Biochemist: The target is SprT-like domain-containing protein: MPQPHKIQFSVIDSNEVMGYFHTEPMRIEIDKMCNSFLKIFETMMHECIHVYLYKANHSDFDQHNAKFDRLAKRICDIYNFNLEEF

The starting minibinder is: SFLESFRAFVRELAKLNNMPPDPDEEKKMKSYVKKSKEFVDRIANGDDFDFDDDDDDDDDDDDDADFFRELFHLAYQIALAILEVMAELLAELQ

In silico complex, binder last:
Amino acid sequence: MPQPHKIQFSVIDSNEVMGYFHTEPMRIEIDKMCNSFLKIFETMMHECIHVYLYKANHSDFDQHNAKFDRLAKRICDIYNFNLEEF
Amino acid sequence: SFLESFRAFVRELAKLNNMPPDPDEEKKMKSYVKKSKEFVDRIANGDDFDFDDDDDDDDDDDDDADFFRELFHLAYQIALAILEVMAELLAELQ
């Protein structure tokens, strides 16, 4: 088992996505357009699904596959997020 | 630590976007803390999550429970961290 990796955080200016999970090194990037504290929390929840899928599934962890959609729906139901915007 | 890095990141983003905390956001973030803690406590008490979804493919249901166990603990901590940064920013407005 490799050493545990710390996930790093940084701000990006992509103008395309609110957040993004990278694998080498493992890091979460949050876009500058994420401009509310509520959206920061929501975006973190979104990226945690990708981290989980990466650790459990190598090939499509960065896509919104069926498992992503199921987990996202459950998270949105729990926190009352709008699934279509998640 | 992870949480210290996350708090520093939230401060940086808030300054870049001029994000003053407002009471409605604070109230909603508190509700996220409360919801996350509620599930952390339910798991700690051995309460079953109802993840018996009828979309059964073999083996995936156990993975969902493991995901949410870790997720709620993390969600609780990051929601608290966001609230802490909001409180710091409010104090700086004095």
């Amino acid at each position: 088992m490799p050493q545990p990796h710390k996930i790093q955080f940084s701000v990006i200016d992509s103008n395309e996505v609110m957040g993004y999970f990278h694998t080498e090194p493992m890091r979460i990037e949050i876009d500058k357009m994420c401009n509310s504290f509520l959206k920061i929390f929501e975006t973190m929840m979104h990226e945690c699904i990708h981290v989980y899928l990466y650790k459990a599934n190598h090939s499509d962890f960065d896509q919104h596959n069926a498992k992503f959609d199921r987990l996202a729906k459950r998270i949105c139901d729990i926190y009352n997020f709008n699934l279509e915007e998640f | 630590s992870f949480l210290e890095s996350f708090r520093a990141f939230v401060r940086e983003l808030a300054k870049l976007n001029n994000m003053p905390p407002d009471p409605d956001e604070e109230k909603k973030m508190k509700s996220y803390v409360k919801k996350s803690k509620e599930f952390v406590d339910r798991i700690a008490n051995g309460d079953d999550f109802d993840f018996d979804d009828d979309d059964d493919d073999d083996d995936d249901d156990d993975d969902d429970a493991d995901f949410f166990r870790e997720l709620f603990h993390l969600a609780y901590q990051i929601a608290l961290a966001i609230l802490e940064v909001m409180a710091e920013l409010l104090a700086e407005l004095q």

Structural biologist: Every structure and outcome here is a model's prediction, with nothing measured at the bench.

Biochemist: What does D63->Y/A75->S do to the binder?

Structural biologist: It ranks level with the start, which remains the incumbent. In the loop, Y63 gains a backbone hydrogen bond to target Y52. In helix 3, S75 keeps alanine's contacts with target F41 and M45 and hydrogen-bonds to target Y79. The added bonds bring no net benefit.

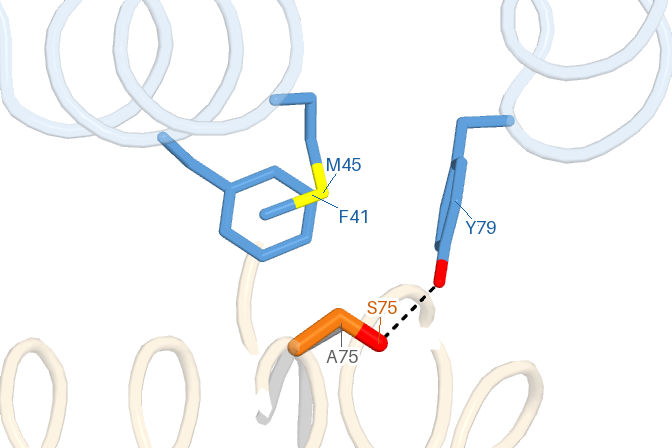
A75->S beside target F41, M45 and Y79, with the old side chain gray, the new one orange and target residues blue. Only one of the repeated predictions is pictured each time, with dashes for its possible hydrogen bonds; the description keeps to bonds found in a majority of the models.

Biochemist: And F2->E/D64->W?

Structural biologist: That candidate is predicted to bind more weakly and is dropped. Helix 1 loses the aromatic contact between F2 and target F9, while the loop loses D64's salt bridge to target R70. Neither new residue finds a steady partner, and the binder docks differently, so either replacement could be responsible.

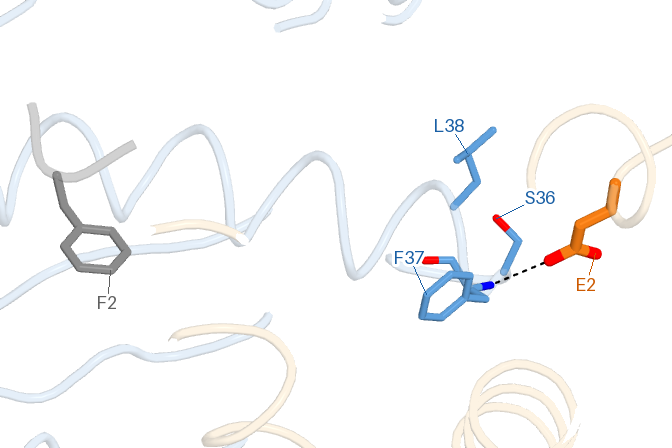
F2->E near target S36, F37 and L38, with the old binder overlaid on the new pose.

Biochemist: How about E12->N/L16->R, both in helix 1?

Structural biologist: The calculation has no real preference, so the incumbent stays. The shorter N12 loses touch with target V11, while R16 still lies against it, presumably using its hydrocarbon stem much as leucine does.

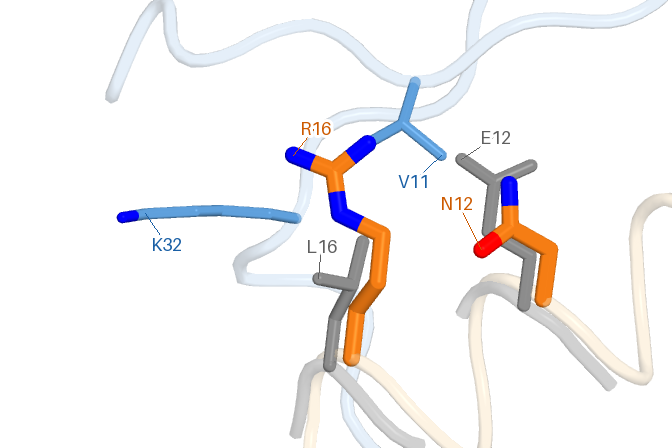
L16->R and E12->N with target V11 and K32.

Biochemist: What about E12->Q/F39->L?

Structural biologist: Predicted binding hardly changes, and neither is kept. Q12 preserves the contact with target V11 without the charge. In helix 2, L39 only grazes target I78, which phenylalanine reaches well, suggesting that this contact is dispensable.

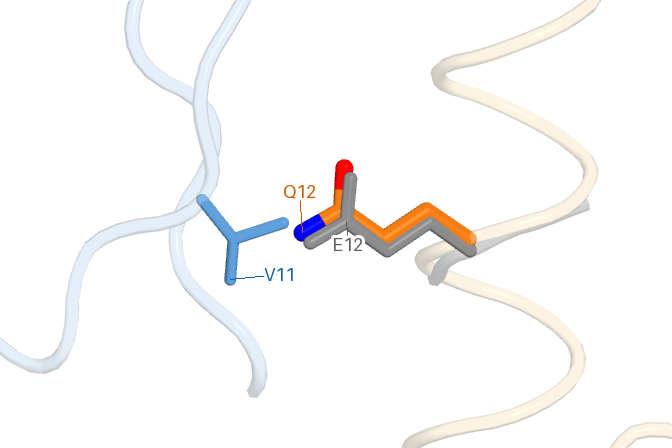
E12->Q beside target V11.

Biochemist: How does S36->D/D56->G/F67->L fare?

Structural biologist: It ranks better and becomes the incumbent. D36 keeps helix 2's hydrogen bond to target Y79, and loop position 56 has no steady partner either way. In helix 3, F67 contacts target I49, Y52, L71 and I75, whereas L67 lies against Y52 and K67. A smaller hydrophobe may seat this helix more comfortably, but the replacements arrive together.

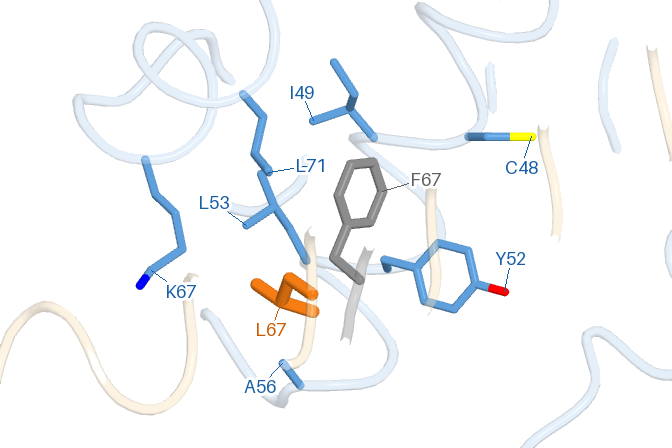
F67->L with target I49, Y52, K67 and L71.

Biochemist: On that background, what about M29->L/D64->Q/L74->M?

Structural biologist: It ties with the incumbent and is set aside. L29, in helix 2, keeps methionine's contacts with target L38 and F41. Q64 trades salt bridges to target K67 and R70 for contact with target L71, so those charge pairs seem optional. In helix 3, M74 retains target Y52 but loses C48.

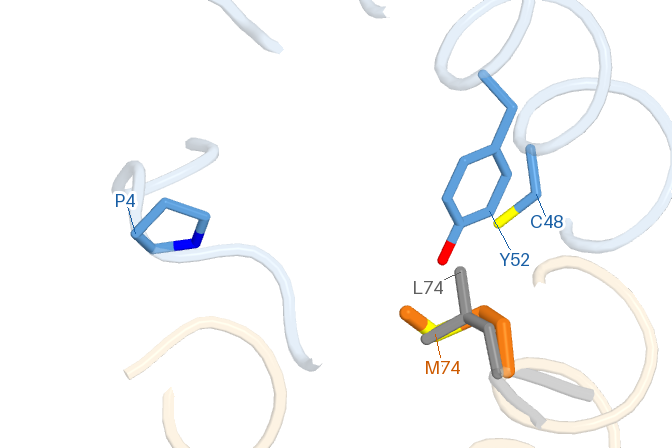
L74->M with target P4, C48 and Y52.

Biochemist: And F51->H/L67->R/L74->V?

Structural biologist: The calculation disfavors it, so it goes no further. In the loop, H51 loses phenylalanine's contact with target R74. R67 still meets target Y52 but brings positive charge near target K67, and the shorter V74 scarcely reaches target C48. Thinner hydrophobic packing is a plausible cause.

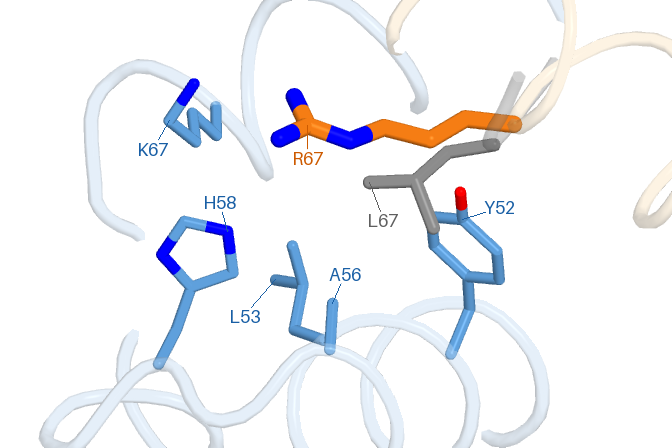
L67->R with target Y52, A56 and K67.

Biochemist: What happens with F6->R/D36->S?

Structural biologist: This pair is predicted to bind more tightly and is carried forward. In helix 1, R6 gives up phenylalanine's contacts with target F9 and M44 and hydrogen-bonds to the backbone of target H5. Binder F2 moves toward target K6. The restored S36 still bonds to target Y79. A polar side chain may suit the exposed backbone near the target's N-terminus, though its effect isn't isolated.

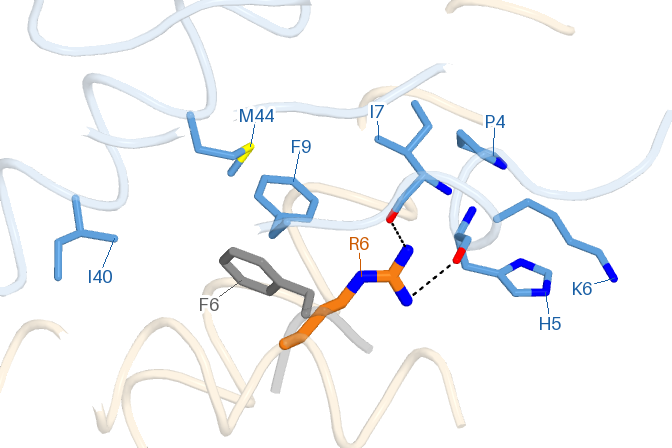
F6->R with target H5, F9 and M44.

Biochemist: What comes of M19->S/F68->E?

Structural biologist: No clear change in rank, so the incumbent holds. S19, in the loop after helix 1, loses most of methionine's contact with target N35, S36 and F37. In helix 3, E68 exchanges packing against target Y52 and L71 for a salt bridge to target R74. The pose shifts, and gains may offset losses.

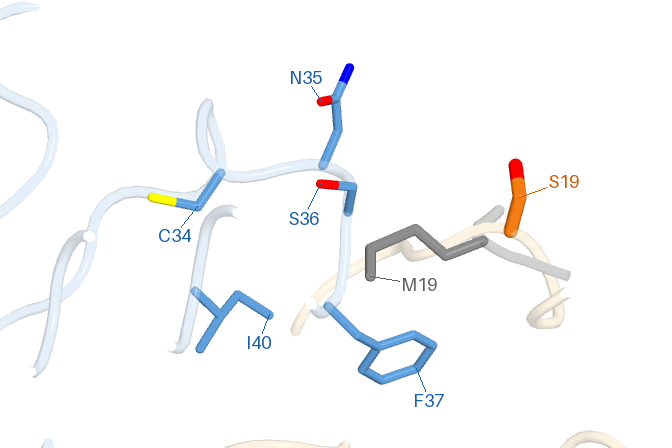
M19->S with target N35, S36 and F37.

Biochemist: And the loop replacements D50->E/D64->N?

Structural biologist: They leave predicted binding essentially unchanged and aren't adopted. Position 50 only brushes target R74 with either acid. N64 stays against target Y52 without the backbone hydrogen bond, again suggesting that this position needs no charge.

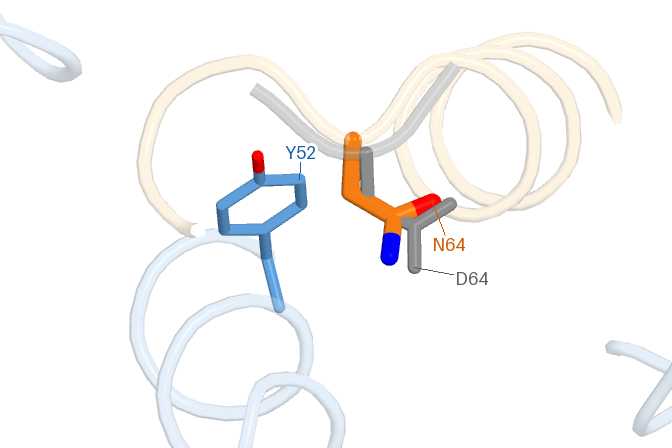
D64->N beside target Y52.

Biochemist: What does F2->T/K28->D/L71->K do?

Structural biologist: It is predicted to diminish binding sharply and is rejected. T2 loses phenylalanine's contacts with target K6 and Q8, while D28 in helix 2 still touches target L38. In helix 3, L71 rests on target C48, but K71 turns toward target Y52 and K55, perhaps because burying a charge is costly. The pose shifts, and binder V10 and A14 lose target F37.

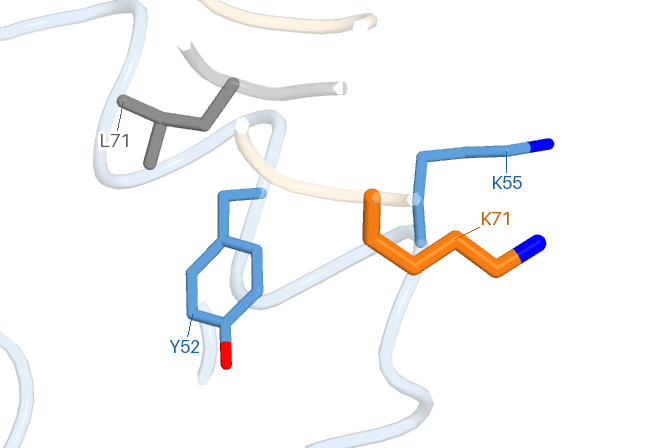
L71->K with target Y52 and K55, the old binder overlaid on the new pose.

Biochemist: How about D58->Q/L67->F?

Structural biologist: That ranks worse, so L67 stays. Loop position 58 has no steady partner before or after. F67 leaves target K55 and A56 and returns to target I49, L71 and I75, while binder D64 and F68 lose target Y52. I infer that the ring displaces its neighbors, which fits the earlier gain with leucine.

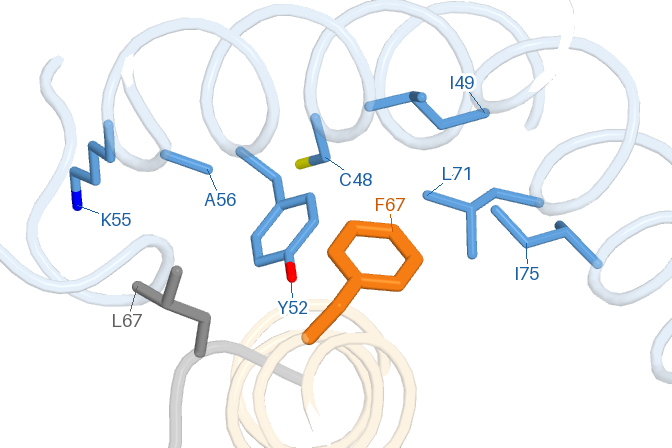
L67->F with target I49, Y52, K55, A56, L71 and I75.

Biochemist: And R6->Q/M86->I?

Structural biologist: The calculation treats it as a draw, and the incumbent remains. Q6 lies against target F9 without the bond to target H5, so neither that bond nor arginine's charge looks essential. In helix 3, I86 covers target F37 as methionine does.

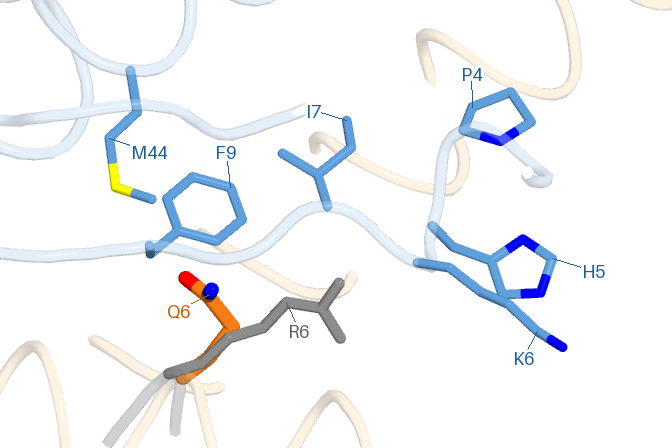
R6->Q with target H5 and F9.

Biochemist: What is the result for F9->Y/L13->V/L71->Y?

Structural biologist: Much weaker predicted binding, so it is discarded. In helix 1, Y9 loses target F9 and I40, and the shorter V13 loses target I30 and K32. Y71 gains contacts, including a hydrogen bond to the backbone of target M45, but binder F51 and D64 lose partners. Loosened packing on helix 1, crowding on helix 3, or both could explain it.

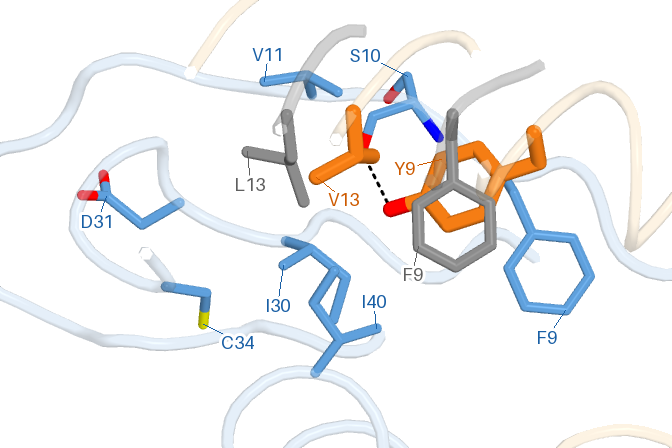
F9->Y and L13->V with target F9, V11, I30 and I40.

Biochemist: What about S5->N/M29->L/D57->G?

Structural biologist: It is favored by the calculation and becomes the incumbent. In helix 1, S5 only skims target F9, whereas the longer N5 hydrogen-bonds to target Q8 and the backbone of target F9. L29 keeps target L38 but loses F41, and loop position 57 has no steady partner either way. The new hydrogen bonds are a likely contributor, though asparagine is never seen alone.

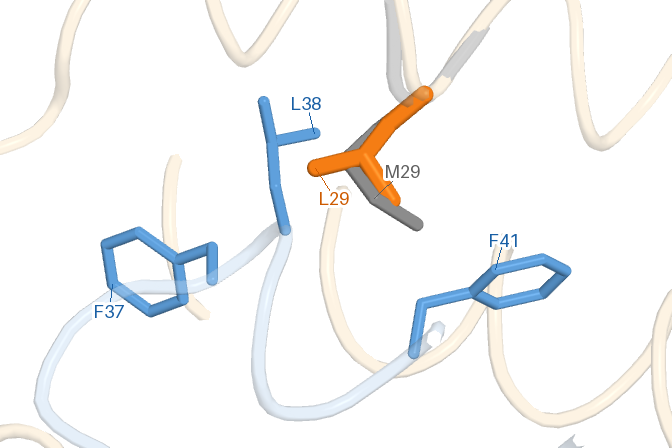
M29->L with target F37, L38 and F41.

Biochemist: And F2->A/A79->F?

Structural biologist: Predicted binding weakens, and neither is retained. A2 is too short to replace the ring lying along target K6, I7 and Q8. In helix 3, A79 fits against target F41, yet the larger F79 hardly touches it, suggesting there is no room for a ring there.

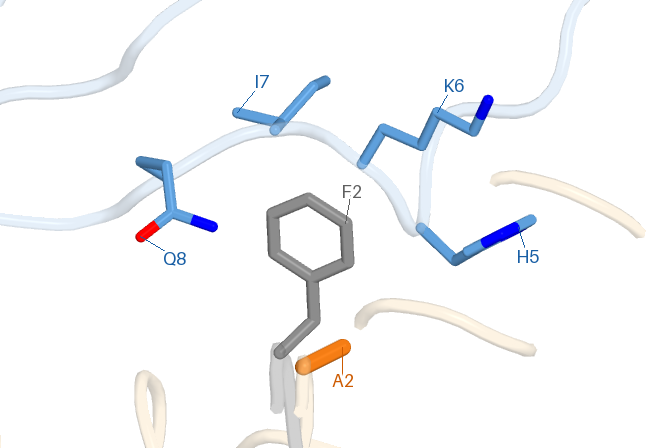
F2->A with target H5, K6, I7 and Q8.

Biochemist: How does A14->E/L67->M compare?

Structural biologist: It ranks worse than the incumbent, which stays. E14 in helix 1 still touches target F37, and M67 keeps leucine's partners, so the direct contacts explain little. However, binder E25 loses its hydrogen bonds to the backbone of target F37 and L38, possibly because another acid nearby disturbs it.

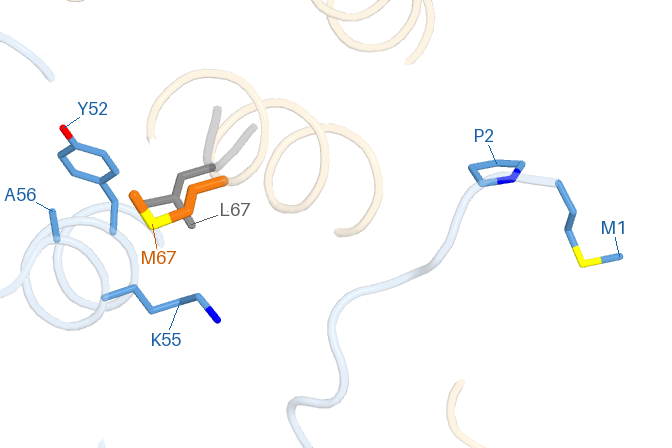
L67->M with target Y52, K55 and A56.

Biochemist: What about D53->L/D59->L in the loop?

Structural biologist: Predicted binding is much the same, so both aspartates stay. Neither has a steady partner, nor does L53. L59 reaches target K67, while binder D52 loses its salt bridge to that lysine, perhaps an even trade.

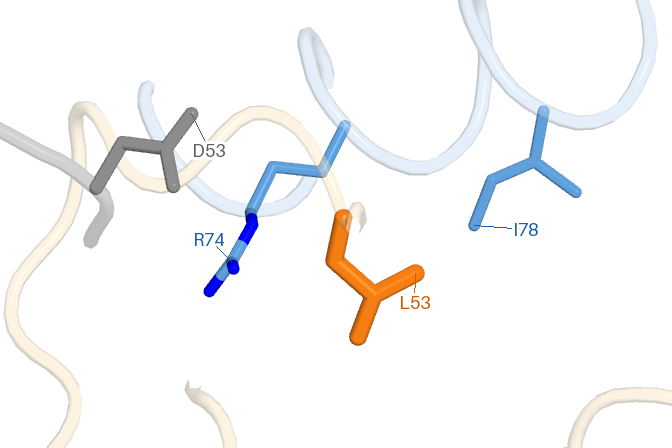
D53->L with target R74 and I78, the old binder overlaid on the new pose.

Biochemist: And R6->F/F68->L/I82->L?

Structural biologist: The candidate is disfavored and not kept. F6 regains target I40 and M44 but loses arginine's bond to the backbone of target I7, and binder N5 loses its bond to target Q8. In helix 3, L68 loses target Y52, while L82 keeps target F37, I40 and F41. This is consistent with a preference for a polar position 6, without proving it.

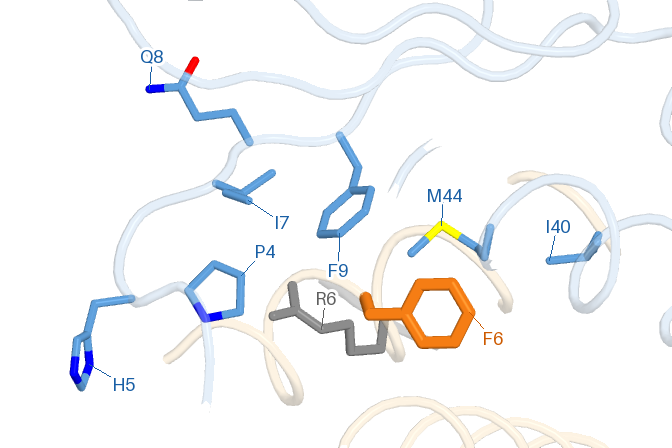
R6->F with target I7, Q8, F9, I40 and M44.

Biochemist: Which design comes out best overall?

Structural biologist: The one carrying S5->N/F6->R/M29->L/D56->G/D57->G/F67->L, which ranks far better than the start and has a confidently predicted interface: SFLENRRAFVRELAKLNNMPPDPDEEKKLKSYVKKSKEFVDRIANGDDFDFDDDDGGDDDDDDDADLFRELFHLAYQIALAILEVMAELLAELQ

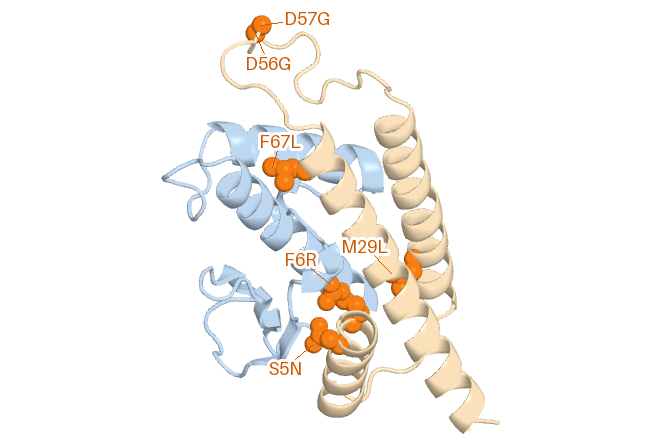
The final complex, with the target pale blue, the binder pale orange and side chains that differ from the start as orange spheres.

Biochemist: So what does this target want from a binder?

Structural biologist: The predictions favor a broad hydrophobic face with polar edges. Binder F9 and L13 cover target I30 and I40, while Y32, I82 and M86 gather around target F37 and F41. Leucines at 67, 71 and 74 meet the target helix bearing C48 and Y52. Along the target's N-terminal stretch, the favored arrangement is a ring at binder position 2, asparagine at 5 and a long polar residue at 6. Binder N17 and E25 bond to the target's backbone, and S36 to target Y79. Binder positions 12, 16 and 64, and the acidic loop positions sampled, appear forgiving.

The calculation disfavors candidates that remove F2, put lysine or tyrosine at 71, replace L67, restore a ring at 6, or enlarge A14 or A79. Those changes all come with other replacements, so each is an inferred caution. Extra contacts alone don't ensure a better rank, and side chains that leave their neighbors well seated seem to matter more.